Interviewer: The starting design is a 64-residue minibinder against Cmr5, an archaeal CRISPR type III-B/RAMP module-associated protein.

The binder: SLRERLVRSGLPFAKHLPGLSPEQIAKLEAARAEDAGMSPEEAAEVRREVIRRVREQRAAEAAS

The target: MKEVQAALKFREKLGIKGDEAAGLSRKAKRMFSMTLTEGAISSFLFAYSKAKNENVKKLLSNYEEYKNLEKEEGEWGLIAAFLIKEALSDMKLDGDLVNLMNKLHEKDVRMKVERATLRYLEALGKVLDAYS

Predicted structure:
């Protein structure tokens, strides 16, 4: 499963384990639930409101920058950047919130983003749980 | 109400999305309203109210 492979690669690269993995897994599951019940516009806006726009863009370039951020900002930023890089790779997004939202107002795009987001968040949560 | 809840949720996002016009924010909120099962008429009302409130919020912030 490419989603599981992406989540394993992400976890391995950052060495995330123990309490940090458990915390990040809880956030991934929270975003999964929000995406399922409220849709991708709501869930990405929430993640960006926690992470801040510039941090998501920074983390998209280099995940390790999360170590230089406040915990909440870094964790939500990692989740958003992971989704943009892996789940939404075909869209070639630059991580800017305005550019993302301009694509999400189109229903066909929004539905595809929602499906991909759900699949990758489920894989991320399970992989992180295995290392918590 | 669902409509009022969606309109209220859009106002915090205006603070986090300064690069979007009130019309663009309202379009996103109308899309959320449709996803939540609101009628086209209800989604149009959400769009109009969000435009009004975002403009008011930004004008108030500019005056402070």
């Amino acid at each position: 499963m490419k989603e599981v492979q992406a989540a394993l690669k992400f976890r391995e690269k950052l060495g995330i384990k123990g309490d940090e993995a458990a915390g990040l897994s809880r956030k991934a599951k929270r975003m999964f639930s929000m995406t399922l019940t409220e849709g991708a516009i709501s869930s990405f806006l929430f993640a960006y409101s926690k992470a801040k726009n510039e941090n998501v863009k920074k983390l998209l370039s280099n995940y390790e920058e999360y170590k230089n951020l406040e915990k909440e900002e870094g964790e939500w930023g990692l989740i958003a950047a992971f989704l943009i890089k892996e789940a939404l790779s075909d869209m070639k997004l630059d991580g800017d919130l305005v550019n993302l939202m301009n694509k999400l107002h189109e229903k066909d795009v929004r539905m595809k983003v929602e499906r991909a987001t759900l699949r990758y968040l489920e894989a991320l949560g399970k992989v992180l749980d295995a290392y918590s | 109400s669902l409509r009022e809840r969606l309109v209220r949720s859009g106002l915090p996002f205006a603070k986090h999305l300064p690069g979007l016009s009130p019309e663009q924010i309202a379009k996103l909120e109308a899309a959320r309203a449709e996803d939540a099962g609101m009628s086209p008429e209800e989604a149009a009302e959400v769009r109009r109210e969000v435009i009004r409130r975002v403009r008011e919020q930004r004008a108030a912030e500019a005056a402070s």

How does it sit?

Designer: It has no reliable placement on the target. All structures and binding effects here are computed, not measured.

Interviewer: What does mutating the binder with F13V, L28Y and D35Y together, written F13->V/L28->Y/D35->Y, do?

Designer: F13 is in helix 1 and the others in helix 2, none with defined contacts. The variant is inferior by the score. It also lacks a reliable placement, so contacts cannot explain why.

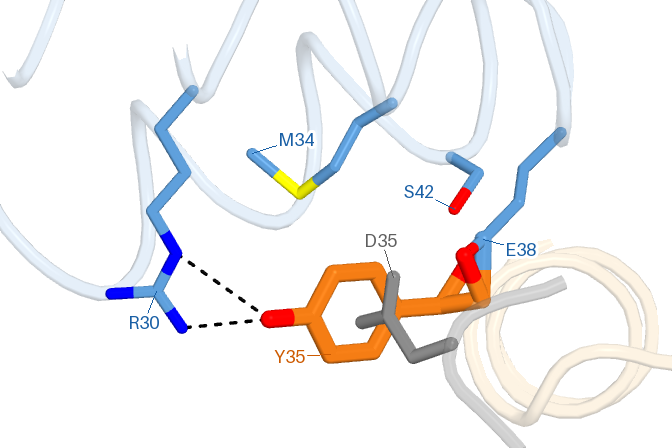
Binder mutation D35->Y, with the old binder laid onto the new pose, shows the old side chain in gray, the new in orange and target R30, M34, E38 and S42 in blue. Throughout, dashed lines are the polar contacts of just the one model drawn; the text follows the consensus of the predictions, so the two can differ.

Interviewer: And F13->I/K27->R/L28->K?

Designer: K27 is also in helix 2, and none of the three has a known partner. This is expected to reduce affinity. The pose stays uncertain, and the starting design remains the best design so far.

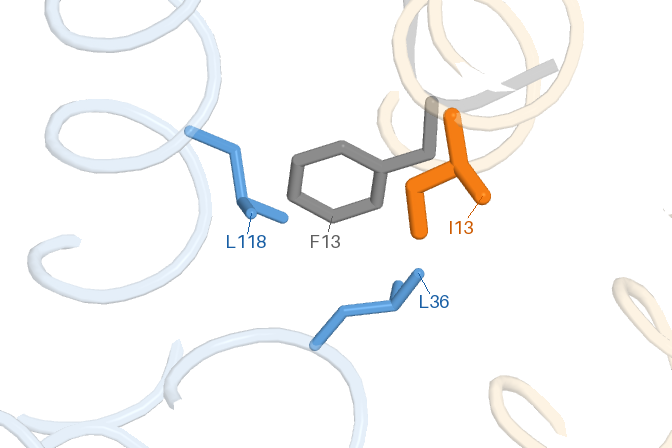
F13->I with target L36 and L118, the old binder laid onto the new pose.

Interviewer: What about K27->M alone?

Designer: Replacing that lysine, which has no assignable contacts, leaves the score about level. The binder is still unplaced, and the mutation is dropped.

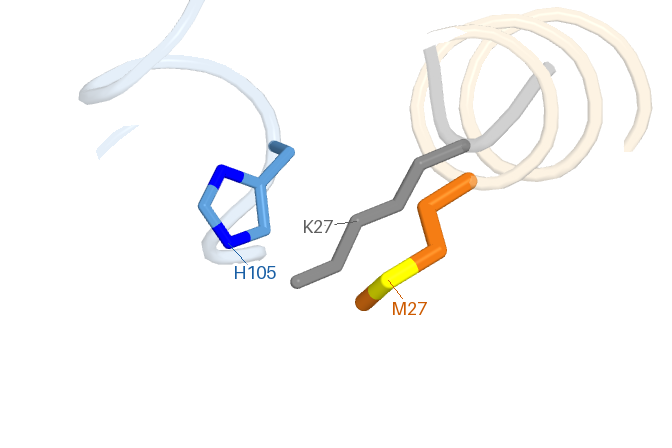
K27->M with target H105.

Interviewer: And L17->I?

Designer: L17 lies in the loop between those helices, its partners unknown. Predicted affinity is essentially unchanged. Moving the side chain's branch point yields no clear pose, so leucine stays.

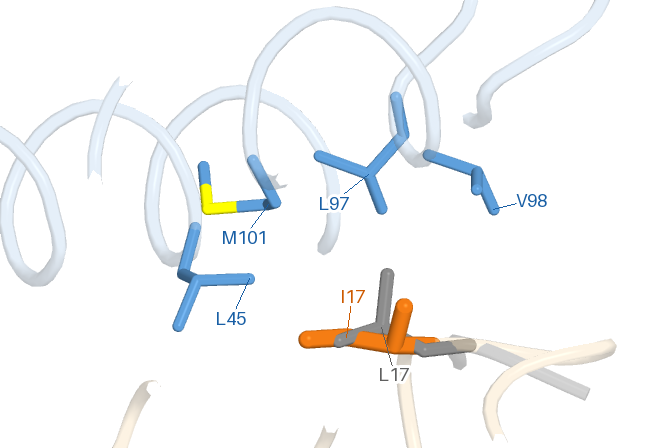
L17->I with target L45, L97, V98 and M101.

Interviewer: How does A26->G/A31->H/R32->N fare?

Designer: These helix 2 residues have no established contacts. The variant is expected to enhance affinity and becomes the best design so far. A defined pose appears: H31 rests against target I41, H105 and R110 and hydrogen-bonds to that histidine, while N32 meets target I41 and hydrogen-bonds to target S42. G26 makes no lasting contact. The ring and amide plausibly suit a partly polar surface, though no single mutation can be credited.

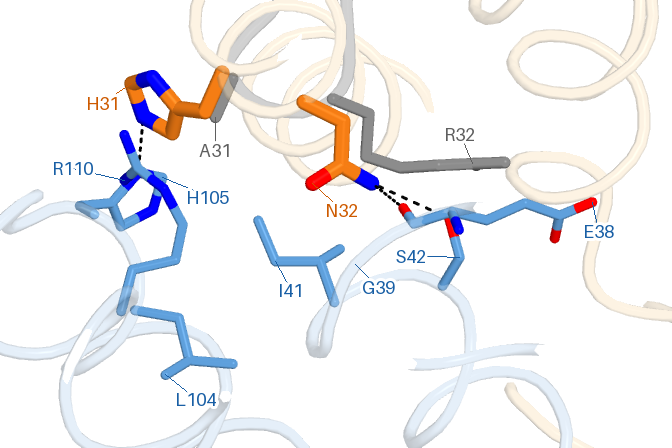
A31->H/R32->N with target residues including I41, S42, H105 and R110.

Interviewer: From there, what does L28->Y/E29->A do?

Designer: L28 lies against target I41, M101 and H105, while E29 grazes target S42 and L45. The pair is superior by the score and carries forward. Y28 now contacts target L45 and M101, A29 has no stable partner, and binder E34 gains a salt bridge to target R110. Binder L20 loses target V98 and M101, and binder K27 loses target H105. The larger ring may fit this hydrophobic patch better, though both mutations could contribute.

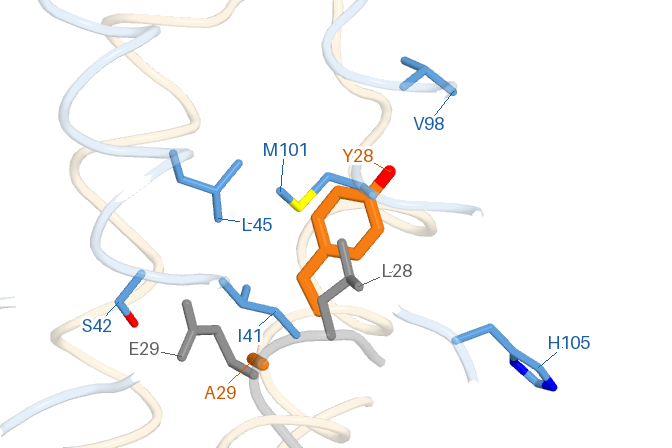
L28->Y/E29->A with target I41, S42, L45, V98, M101 and H105.

Interviewer: And Y28->F/D35->L?

Designer: Y28 touches target L45 and M101, and D35 forms a salt bridge with target R110. The variant is expected to reduce affinity greatly, and its placement becomes uncertain. Losing the charge pair, the hydroxyl or both could be responsible.

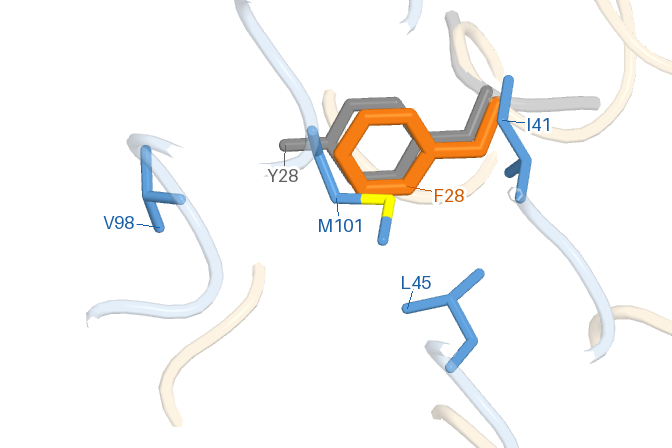
Y28->F with target I41, L45, V98 and M101.

Interviewer: What about L20->V/D35->E?

Designer: Loop residue L20 leans on target L97, and D35 pairs with target R110. By the score this is far inferior, with no dependable pose. Both mutations preserve chemical class, so side-chain reach may matter at one or both sites.

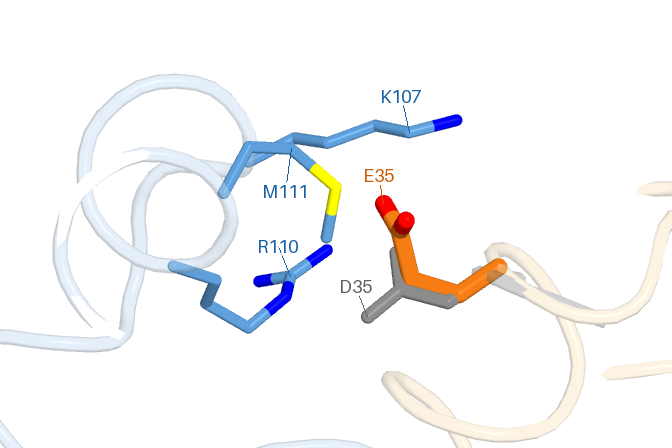
D35->E with target K107, R110 and M111, the variant laid onto the earlier pose.

Interviewer: And L20->F by itself?

Designer: This replaces the leucine touching target L97, and is expected to reduce affinity sharply. The binder no longer settles in a defined place. An aromatic ring is probably the wrong shape for that spot.

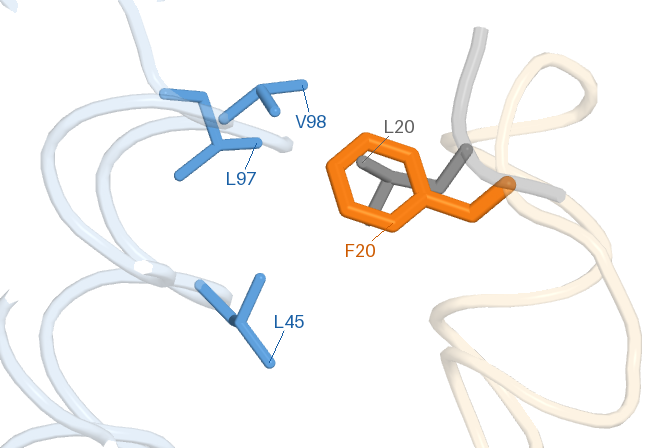
L20->F with target L45, L97 and V98.

Interviewer: What happens with F13->Y/N32->Q?

Designer: F13 covers target L45 and F46, while N32 touches target I41 and hydrogen-bonds to target S42. The result is markedly inferior by the score and has no clear pose. A hydroxyl may suit the nonpolar patch poorly, or the longer amide may overshoot its partner.

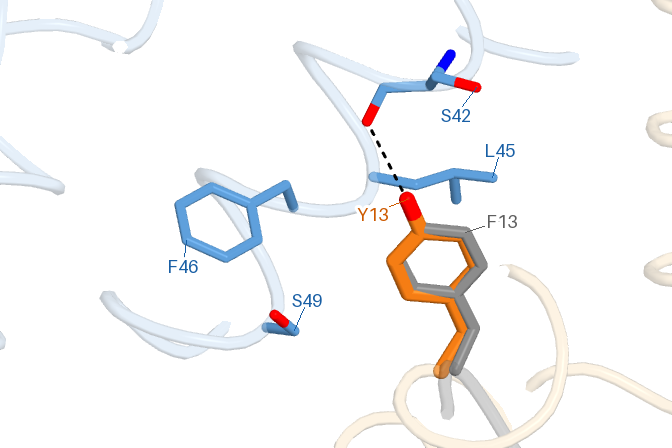
F13->Y with target S42, L45, F46 and S49.

Interviewer: And F13->T/L17->Y?

Designer: F13 meets target L45 and F46, and L17 nestles among target L45, Y48, S49 and L97. A large reduction in affinity is expected, and the placement is unresolved. Threonine may cover too little, or tyrosine may crowd the loop's site.

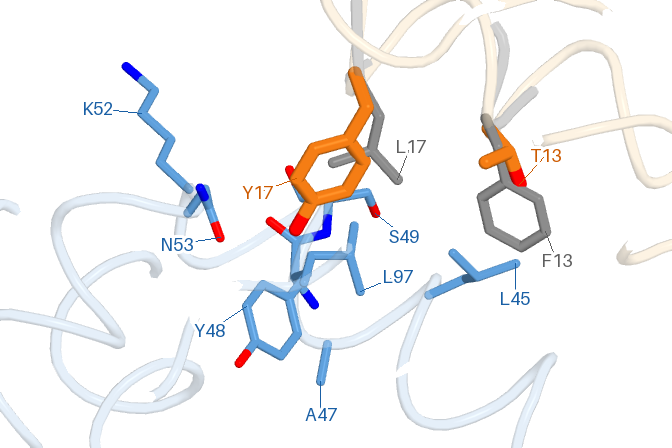
F13->T/L17->Y with target residues including L45, Y48, S49 and L97, the variant laid onto the earlier pose.

Interviewer: How about L20->D/H31->F/E34->Y?

Designer: L20 contacts target L97, H31 contacts target I41 and R110, and E34, in helix 2, pairs with that arginine. This variant is far inferior by the score and cannot be placed reliably. It puts a charge beside a hydrophobic residue and removes two polar groups near the arginine, any of which could hurt.

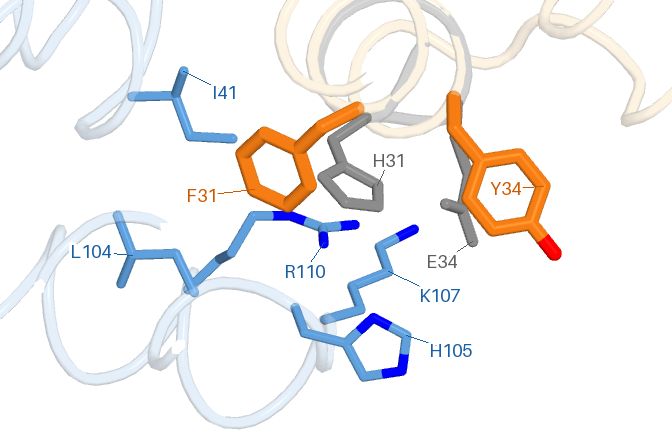
H31->F/E34->Y with target I41, L104, H105, K107 and R110, the variant laid onto the earlier pose.

Interviewer: What does E34->A do alone?

Designer: E34 forms a salt bridge with target R110, and replacing it is expected to reduce affinity. The pose survives, but alanine has no steady partner, and binder F13 loses target F46. The charge pair seems useful without being essential for placement.

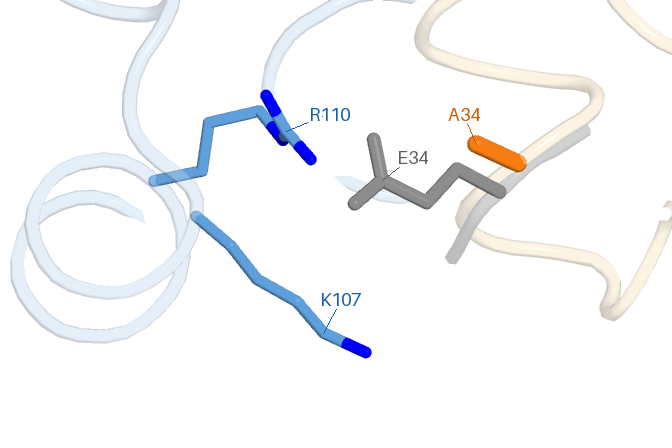
E34->A with target K107 and R110.

Interviewer: And F13->L/K27->R/E34->D?

Designer: F13 sits on target L45 and F46, K27 brushes target N102, and E34 reaches target R110. The score rates this far inferior, and no trustworthy pose emerges. The missing ring or shorter acid may contribute, but the three effects cannot be separated.

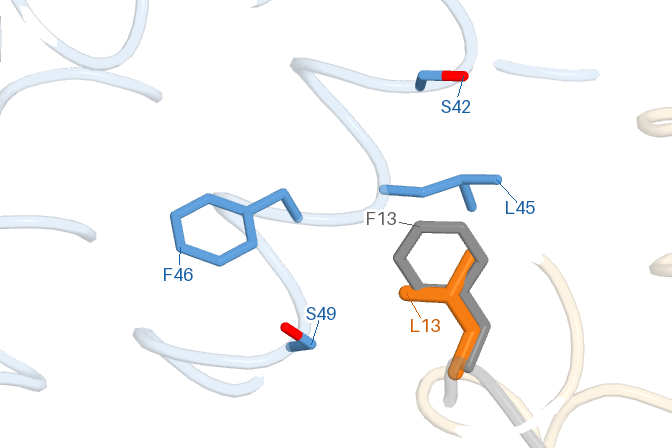
F13->L with target S42, L45, F46 and S49, the variant laid onto the earlier pose.

Interviewer: What about P12->F?

Designer: P12, in helix 1, has no consistent target contact. The mutation is expected to enhance affinity greatly, giving the best design so far. F12 lies against target F46 and S49, although binder E34 loses its salt bridge to target R110. The added packing may help, as may freeing the helix from proline's backbone constraint.

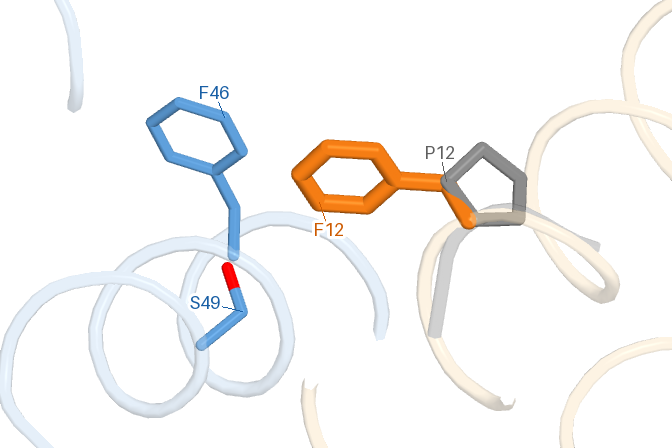
P12->F with target F46 and S49.

Interviewer: And F12->T/Q24->N on that design?

Designer: F12 has those contacts with target F46 and S49, while Q24, in helix 2, skims target V98. The variant is superior by the score, and both mutations are kept. T12 has no lasting contact, N24 still skims target V98, and binder E34 regains target R110. So the ring at position 12 is dispensable here, suggesting that removing proline matters more, though the contribution of N24 is unknown.

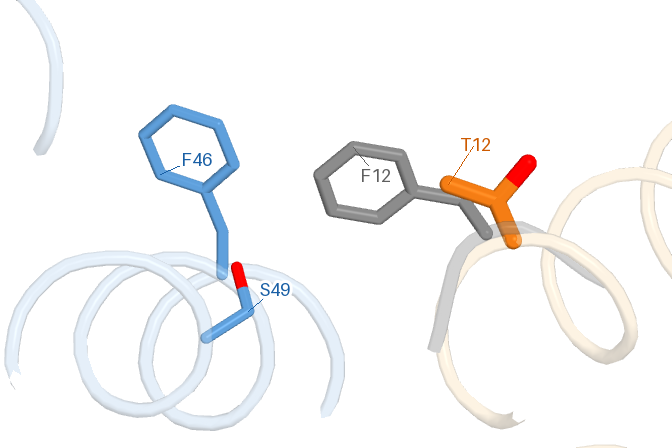
F12->T with target F46 and S49.

Interviewer: How does R5->I/L20->M compare?

Designer: R5, in helix 1, has no regular partner, and L20 touches target L97. This is expected to reduce affinity substantially, and the pose becomes doubtful. Every variant replacing L20 fares badly, which points to leucine's shape, but R5->I could also disturb the binder.

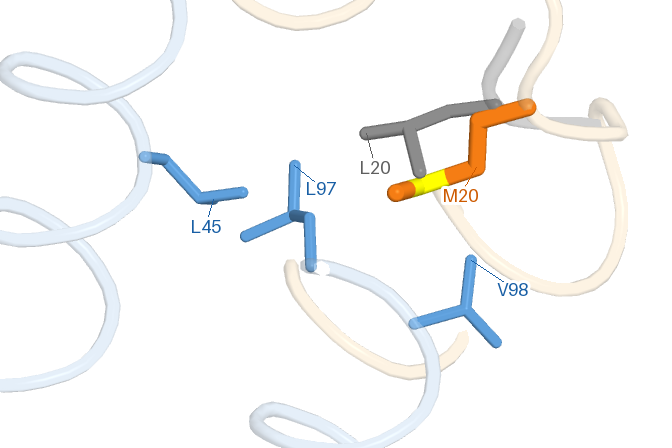
L20->M with target L45, L97 and V98, the variant laid onto the earlier pose.

Interviewer: And the reversion Y28->L?

Designer: Y28 rests on target L45 and M101. Leucine is inferior by the score. It contacts target I41, M101 and H105. That histidine also gains hydrogen bonds from binder N24 and H31 and packing from binder K27, while binder E34 loses target R110. These additions apparently cannot replace the salt bridge and tyrosine's contact with target L45.

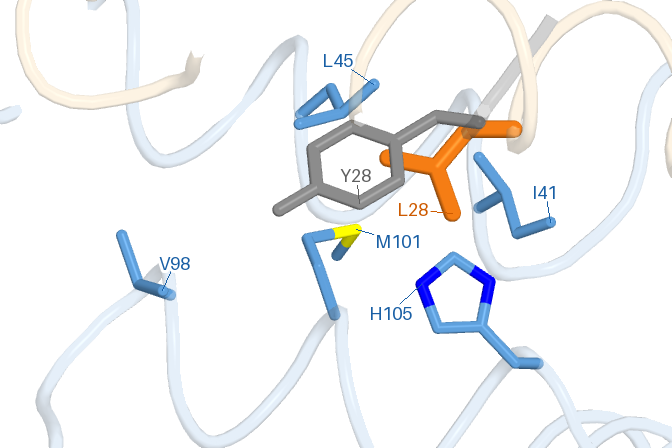
Y28->L with target I41, L45, V98, M101 and H105.

Interviewer: What does F13->D/L17->V do?

Designer: F13 covers target L45 and F46, and L17 meets target L45, Y48, S49 and L97. The pair is expected to reduce affinity severely. D13 hydrogen-bonds to target S42 and touches target L45, while V17 keeps only target L45 and L97. Binder H16 gains target F46, but binder L20, Y28 and N32 lose their packing against target L97, L45 and I41, respectively. The smaller side chains, one of them charged, probably cover the hydrophobic patch poorly.

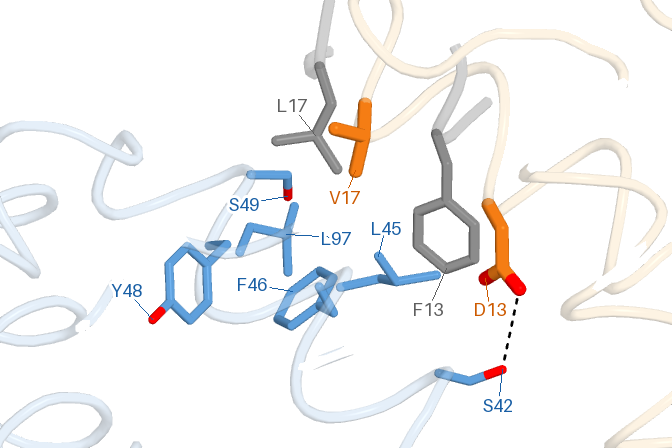
F13->D/L17->V with target S42, L45, F46, Y48, S49 and L97.

Interviewer: Which design is best overall?

Designer: The one carrying P12->T/Q24->N/A26->G/L28->Y/E29->A/A31->H/R32->N. It is far superior to the start by the score, with a confidently predicted interface.

Its sequence: SLRERLVRSGLTFAKHLPGLSPENIGKYAAHNAEDAGMSPEEAAEVRREVIRRVREQRAAEAAS

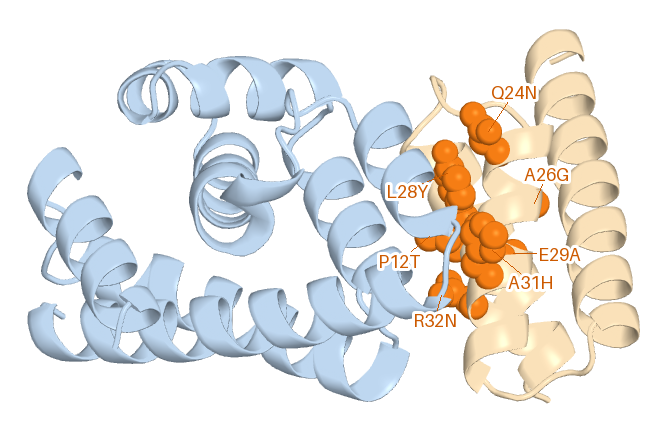
The final complex, with the target pale blue, the binder pale orange and side chains that differ from the start as orange spheres.

Interviewer: What does this target want from a binder?

Designer: The predictions favor closely fitted hydrophobic cover around target L45. That means phenylalanine at binder position 13 against target L45 and F46, leucine at 17 among target L45, Y48, S49 and L97, leucine at 20 on target L97, and tyrosine at 28 across target L45 and M101. Binder H16 adds contact with target S49.

Alongside that patch, they favor polar partners: histidine at binder position 31 against target I41, H105 and R110, asparagine at 32 bonding to target S42, and glutamate at 34 and aspartate at 35 pairing with target R110.

They argue against proline at binder position 12, phenylalanine at 20, leucine at 28 and alanine at 34. Changing the size or polarity of the residues at 13, 17, 31, 32 or 35 also looks risky, even conservatively, though that evidence comes from combined mutations.